A binder for this bacterial Post-SET domain-containing protein faced a mixed chemical problem. The site combined strand, helix and loop, with hydrophobic side chains lying among polar groups, and burying a polar group is costly unless its hydrogen bonds to water are replaced.

Target sequence: MFNPENFYIVVQPNAKASSLFAARAYAPGEAIYPFDYWSAPLTPMHVTNHSCDANGVFVDEMLIAARAIAPHQEITFNYLKHPLPASPWDFECLCGAANCVGRVRVKTSAEL

Starting minibinder, 70 residues: GMRRFRIKPAFYRESKNEVLKELLKPGRVYEVDVDPDQWSASAGMVLVYAHNSKGEEVILPVKPKYLEEV

All structures and binding outcomes here were computed, and none came from an assay. Each variant was compared with the parent sequence, meaning the best design up to that point. Mutated positions always belong to the binder.

V19F changed a valine in helix 2, whose contacts were unknown because the starting design had no reliable placement on the target. The predicted effect on binding, judged against the parent sequence, was a reduction. The variant could not be placed either, so no contact explained the loss.

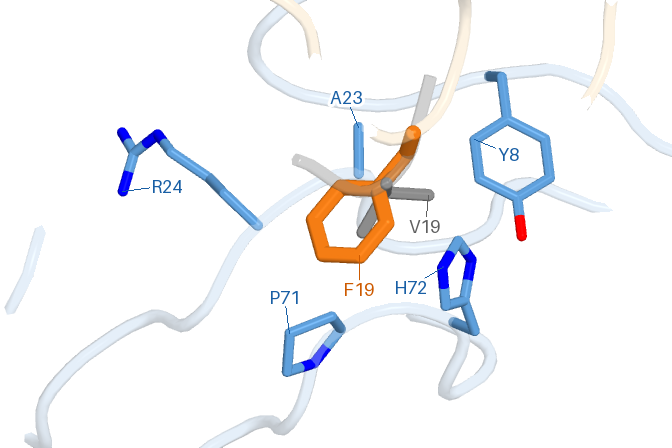
V19F with target Y8, A23, R24, P71 and H72, showing the old side chain in gray, the new one in orange and target residues in blue. Throughout, dashed lines are the polar contacts of just the one model drawn; the discussion ignores those that don't recur across predictions.

S15G, E22R and E56D altered a loop, helix 2 and strand 4, again at positions without assignable contacts. Modelled binding strength seemed lower than for the parent sequence. The binding geometry remained uncertain, and the effects of added flexibility, a reversed charge and a shorter acid could not be separated.

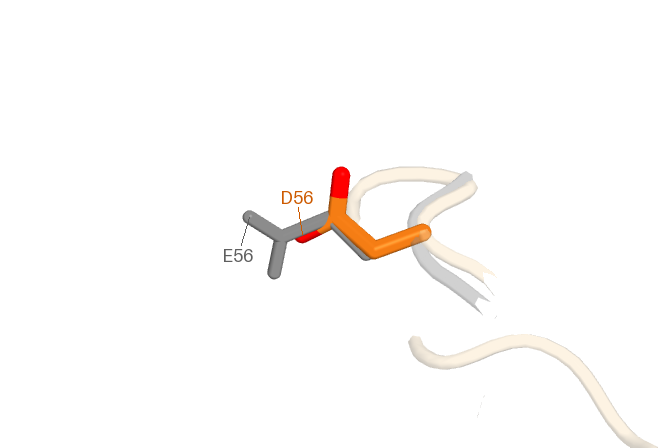
E56D, with the old binder laid onto the new pose and no target residue close enough to draw.

E22L replaced the same helix 2 glutamate, its partners still unknown, with a hydrophobic side chain. With this mutation, the binder was expected to hold the target less strongly. No dependable complex emerged to show why.

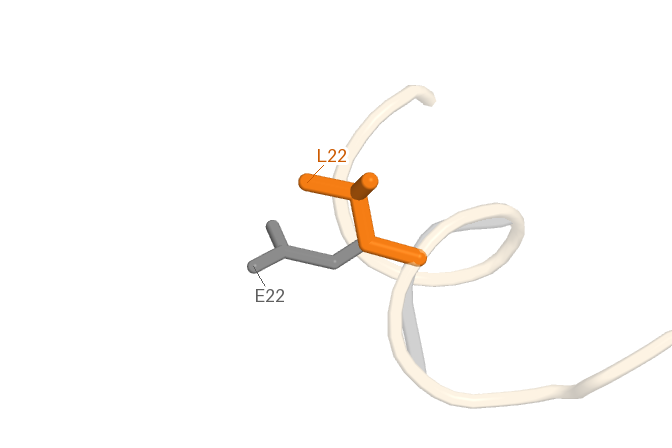
E22L, with the old binder laid onto the new pose and no target residue in drawing range.

Next came L60Y, at a strand 4 leucine with no established contacts. The predicted call was reduced binding. Tyrosine added bulk and a hydroxyl group, but the structure was too uncertain to implicate either, and the starting design remained the parent sequence.

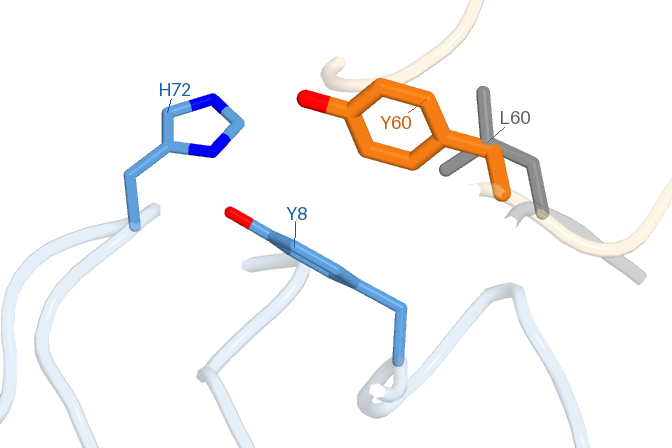
L60Y with target Y8 and H72.

S40A removed a hydroxyl from helix 3, where the serine's contacts were likewise undefined. By the model's reckoning, this variant was a stronger binder than the parent sequence, and it was carried forward. The binder now took up a defined position, although A40 made no consistent contact with the target. Alanine favors helices more than serine does, so the benefit may have come indirectly, through a steadier helix 3.

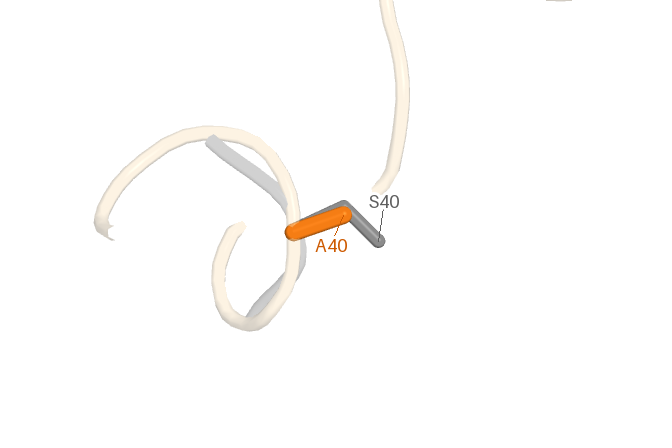
S40A, with the old binder laid onto the new pose and no target residue near enough to show.

K16E reversed the charge of a loop residue that had no lasting contact with the target. The computed effect on binding was neutral, and the mutation was not kept. The glutamate found no steady partner either, which probably explained the indifference to charge.

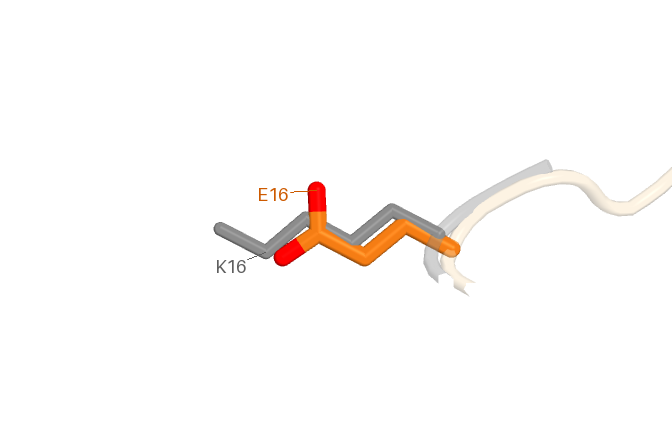
K16E, with no target residue close enough to draw.

E57R, P61D and V62L all fell in strand 4. E57 had rested against target V11 and shared a backbone hydrogen bond with it, P61 had touched target P4, and V62 had no regular partner. Predicted binding appeared weaker than for the parent sequence. The variant had no trustworthy placement. An aspartate beside the nonpolar ring of target P4 may have been unfavorable, but that mutation was not tested alone.

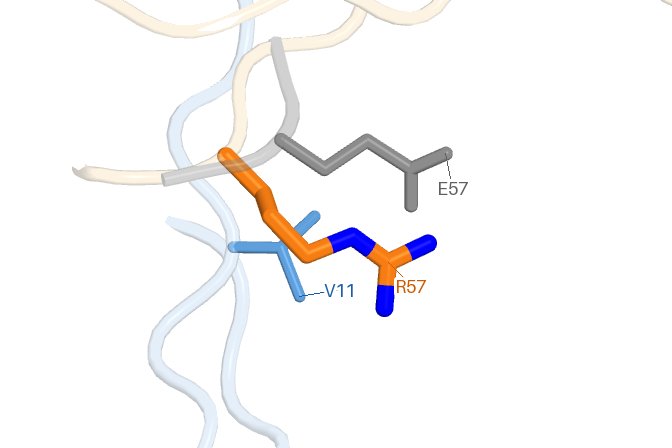
E57R with target V11.

V19L, I59L and P61I exchanged one set of hydrophobic residues for another. V19 had nestled among target Y8, A23, P71 and H72. I59 had paired its backbone with target I9 and lain against target I9 and V11, while P61 had met target P4. So mutated, the binder was expected to bind far less strongly. Its position became uncertain, suggesting that shape mattered as well as hydrophobicity in at least one of these places.

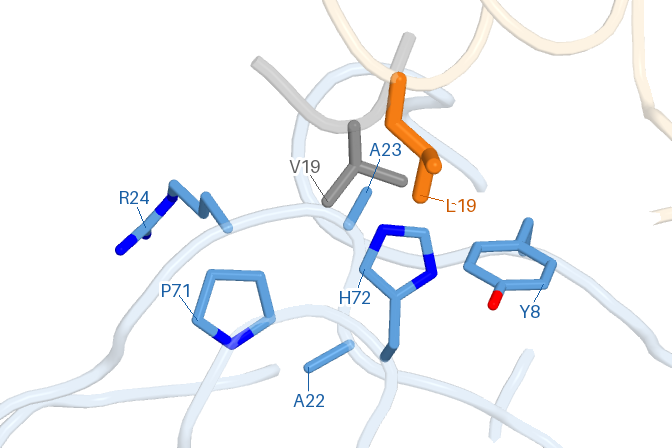
V19L with target Y8, A22, A23, R24, P71 and H72.

N17M, W39F and E57K were examined together. N17 had hydrogen-bonded to the backbone of target E5, and E57 to that of target V11. W39 had covered target P4, F7, I9, T43 and P44, with a hydrogen bond to the backbone of target L42. The prediction was sharply reduced binding. No new contacts could be assigned. Neither methionine nor phenylalanine can donate a side-chain hydrogen bond, a possible contributor that this combination could not isolate.

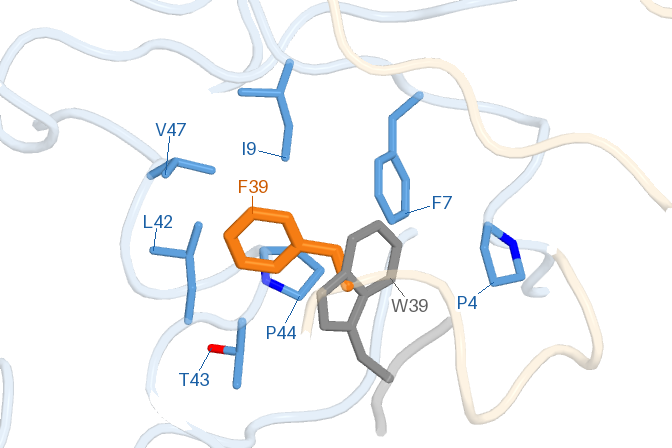
W39F laid onto the earlier design's pose, with target P4, F7, I9, L42, T43, P44 and V47.

A43I enlarged a helix 3 alanine that had sat against target P4. The model rated this variant a much weaker binder than the parent sequence. It gave no reliable complex. Most likely the branched isoleucine did not fit where a methyl group had allowed the helix to approach the proline closely.

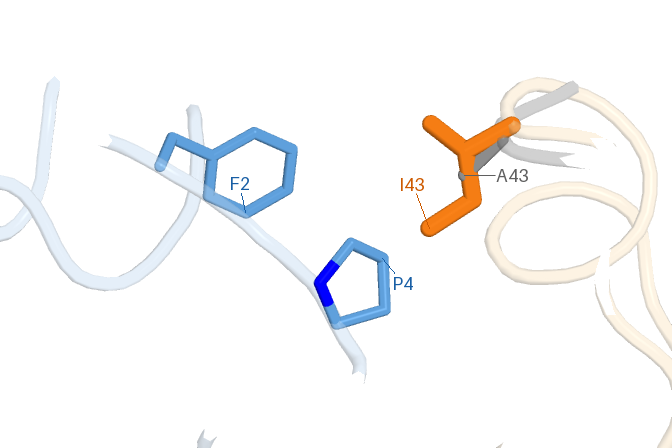
A43I laid onto the earlier design's pose, with target F2 and P4.

D37Y, W39Y and P61S changed a loop aspartate that had grazed target P41 and L42, the tryptophan spanning the patch around target F7, and the proline beside target P4. The predicted effect on binding was a large improvement, and all three mutations joined S40A in the parent sequence.

Y37 only brushed target L42, and S61 still met target P4. Y39 retained target P4, F7, T43 and P44 and added F2, giving up the contact with target I9 and the hydrogen bond to target L42. Elsewhere, binder N17 and L20 settled against target E5. Aromatic rings stack well on proline and phenylalanine, and tyrosine may have fitted this patch better than tryptophan, but the gain could be credited only to the set.

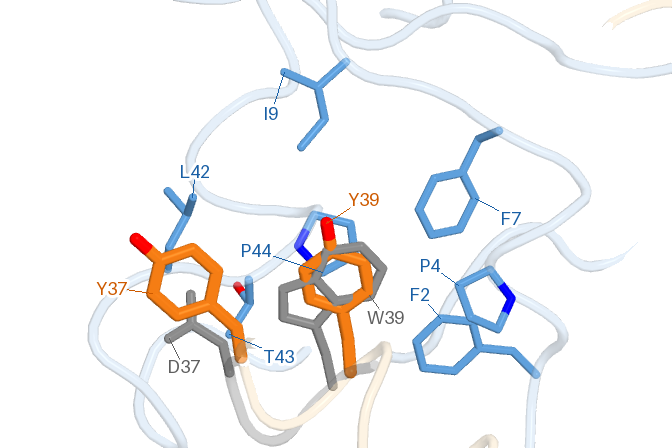
W39Y and D37Y with target F2, P4, F7, I9, L42, T43 and P44.

N17R, V19Y and Y39L replaced the asparagine bonded to target E5, the valine against target Y8, A23 and H72, and the tyrosine on the patch around target F7. Computed binding strength seemed far below that of the parent sequence. The binder could no longer be placed with confidence. A lost hydrogen bond at 17, crowding at 19 and removal of the ring at 39 were all plausible causes.

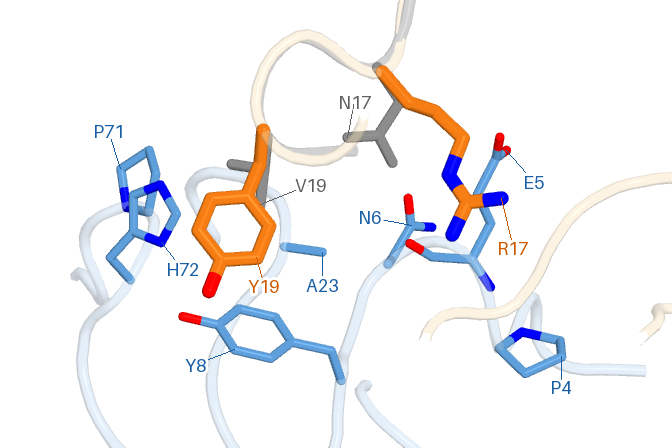
V19Y and N17R laid onto the earlier design's pose, with target P4, E5, N6, Y8, A23, P71 and H72.

E22D, A43M and S61R shortened a glutamate that had hydrogen-bonded to target H72 and lengthened two residues in contact with target P4. With these mutations, the binder was predicted to bind much less strongly. The new contacts were unresolved. Crowding near target P4 would agree with the A43I result, although aspartate might also have fallen short of the histidine.

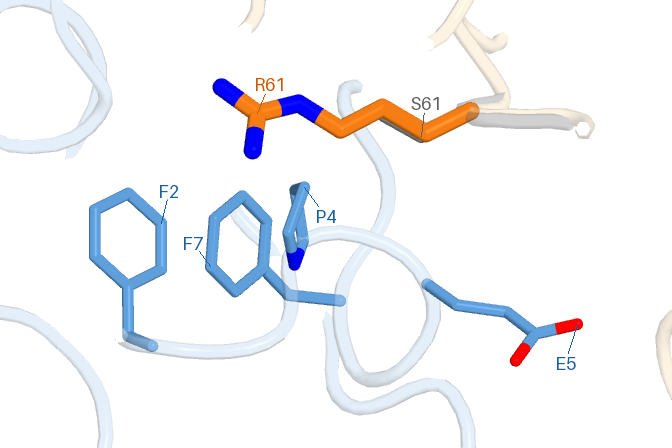
S61R laid onto the earlier design's pose, with target F2, P4, E5 and F7.

V19Q put an amide in place of the valine lying against target Y8, A23 and H72. The predicted call was greatly reduced binding. No dependable arrangement remained, and the likely reason was that a longer, polar side chain suited this largely nonpolar niche poorly. The variants carrying phenylalanine, leucine or tyrosine here were also consistent with a need for compactness.

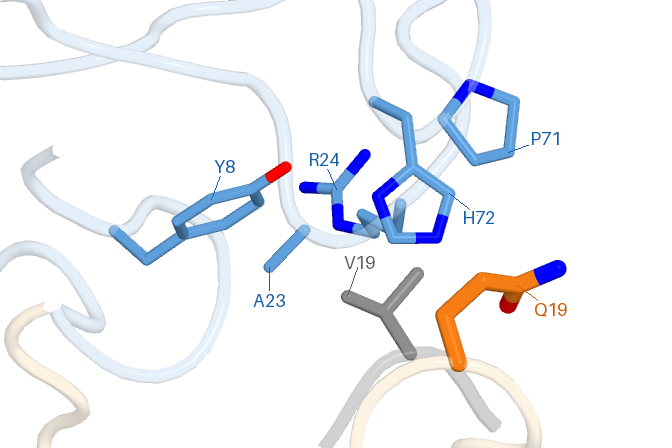
V19Q laid onto the earlier design's pose, with target Y8, A23, R24, P71 and H72.

M45T, I59W and S61F changed a loop methionine touching target P4 and E5, the isoleucine alongside target I9 and V11, and the serine at target P4. By the model's estimate, this variant was a far weaker binder than the parent sequence.

W59 nevertheless kept the backbone hydrogen bond and both neighbors, F61 added target F7 and I9, and binder K63 gained a salt bridge to target E5. In exchange, T45 lost target P4, and binder N17 and L20 no longer packed against target E5. Those losses, or strain from the large rings, may have outweighed the gains, but the contacts alone did not explain so large a drop.

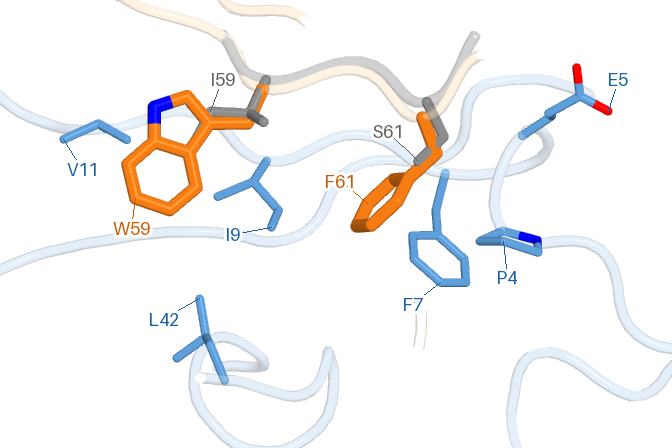
I59W and S61F with target P4, E5, F7, I9, V11 and L42.

Y37F removed the hydroxyl from the loop tyrosine that had skimmed target L42. The modelled effect on binding was neutral, and the parent sequence kept its tyrosine. F37 made only glancing contact with target A40 and L42, suggesting that the hydroxyl contributed little at this rim position.

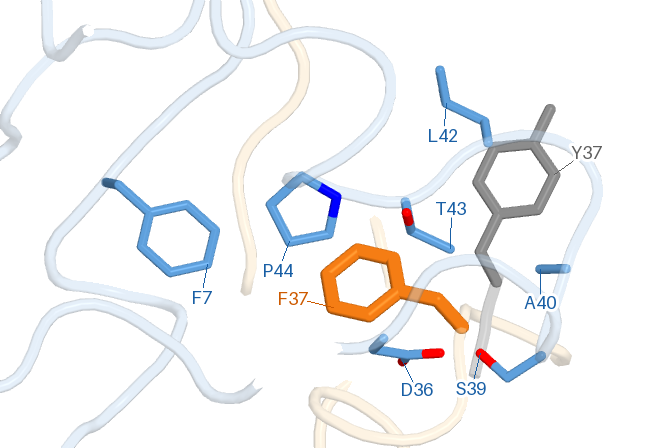
Y37F with target F7, D36, S39, A40, L42, T43 and P44.

E57K, this time alone, reversed the charge of the strand residue paired with target V11. Predicted binding strength seemed level with that of the parent sequence, which was retained. K57 preserved both the packing and the backbone hydrogen bond, presumably because neither depended on charge. This suggested that the earlier loss with N17M, W39F and E57K owed more to the other mutations, although the parent sequence had since changed.

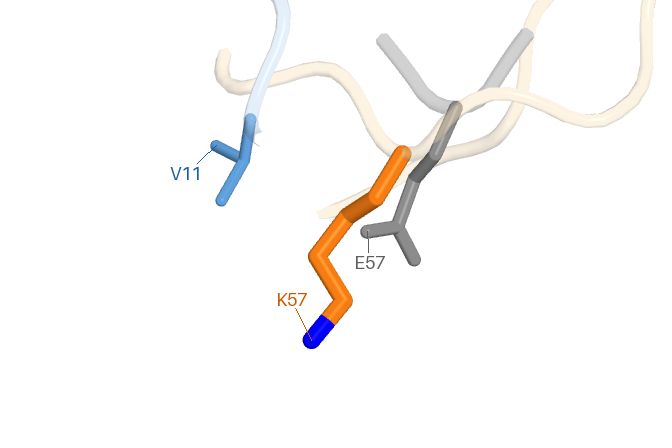
E57K with target V11.

The best design overall carried D37Y, W39Y, S40A and P61S. It ranked far above the start in predicted binding, and its interface was modelled with confidence.

Final sequence: GMRRFRIKPAFYRESKNEVLKELLKPGRVYEVDVDPYQYAASAGMVLVYAHNSKGEEVILSVKPKYLEEV

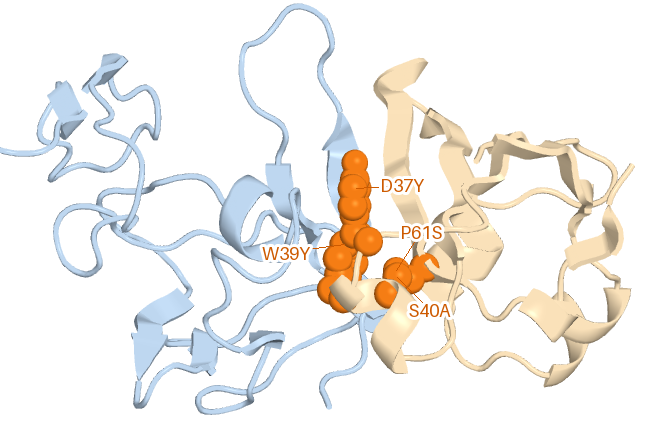
The whole final complex, with the target in pale blue, the binder in pale orange and side chains that differ from the start as orange spheres.

The predictions favored a binder that laid strand 4 along the target's strand, with backbone hydrogen bonds from binder positions 57 and 59 to target V11 and I9. Aliphatic V58, I59 and L60 covered the target's Y8 to V11 stretch, and position 57 accepted glutamate or lysine. On helix 2, the favored arrangement was a compact valine at 19 against target Y8, A23 and H72, with binder L23 on target Y8 and binder E22 hydrogen-bonded to target H72.

Around target P4, the preferred design combined an aromatic tyrosine at 39, small side chains at 43 and 61, methionine at 45 and a helix-favoring alanine at 40, while binder N17 and L20 engaged target E5. The predictions argued against larger or polar residues at 19 and added bulk at 43 and, less directly because those mutations came in groups, against large or charged residues at 61.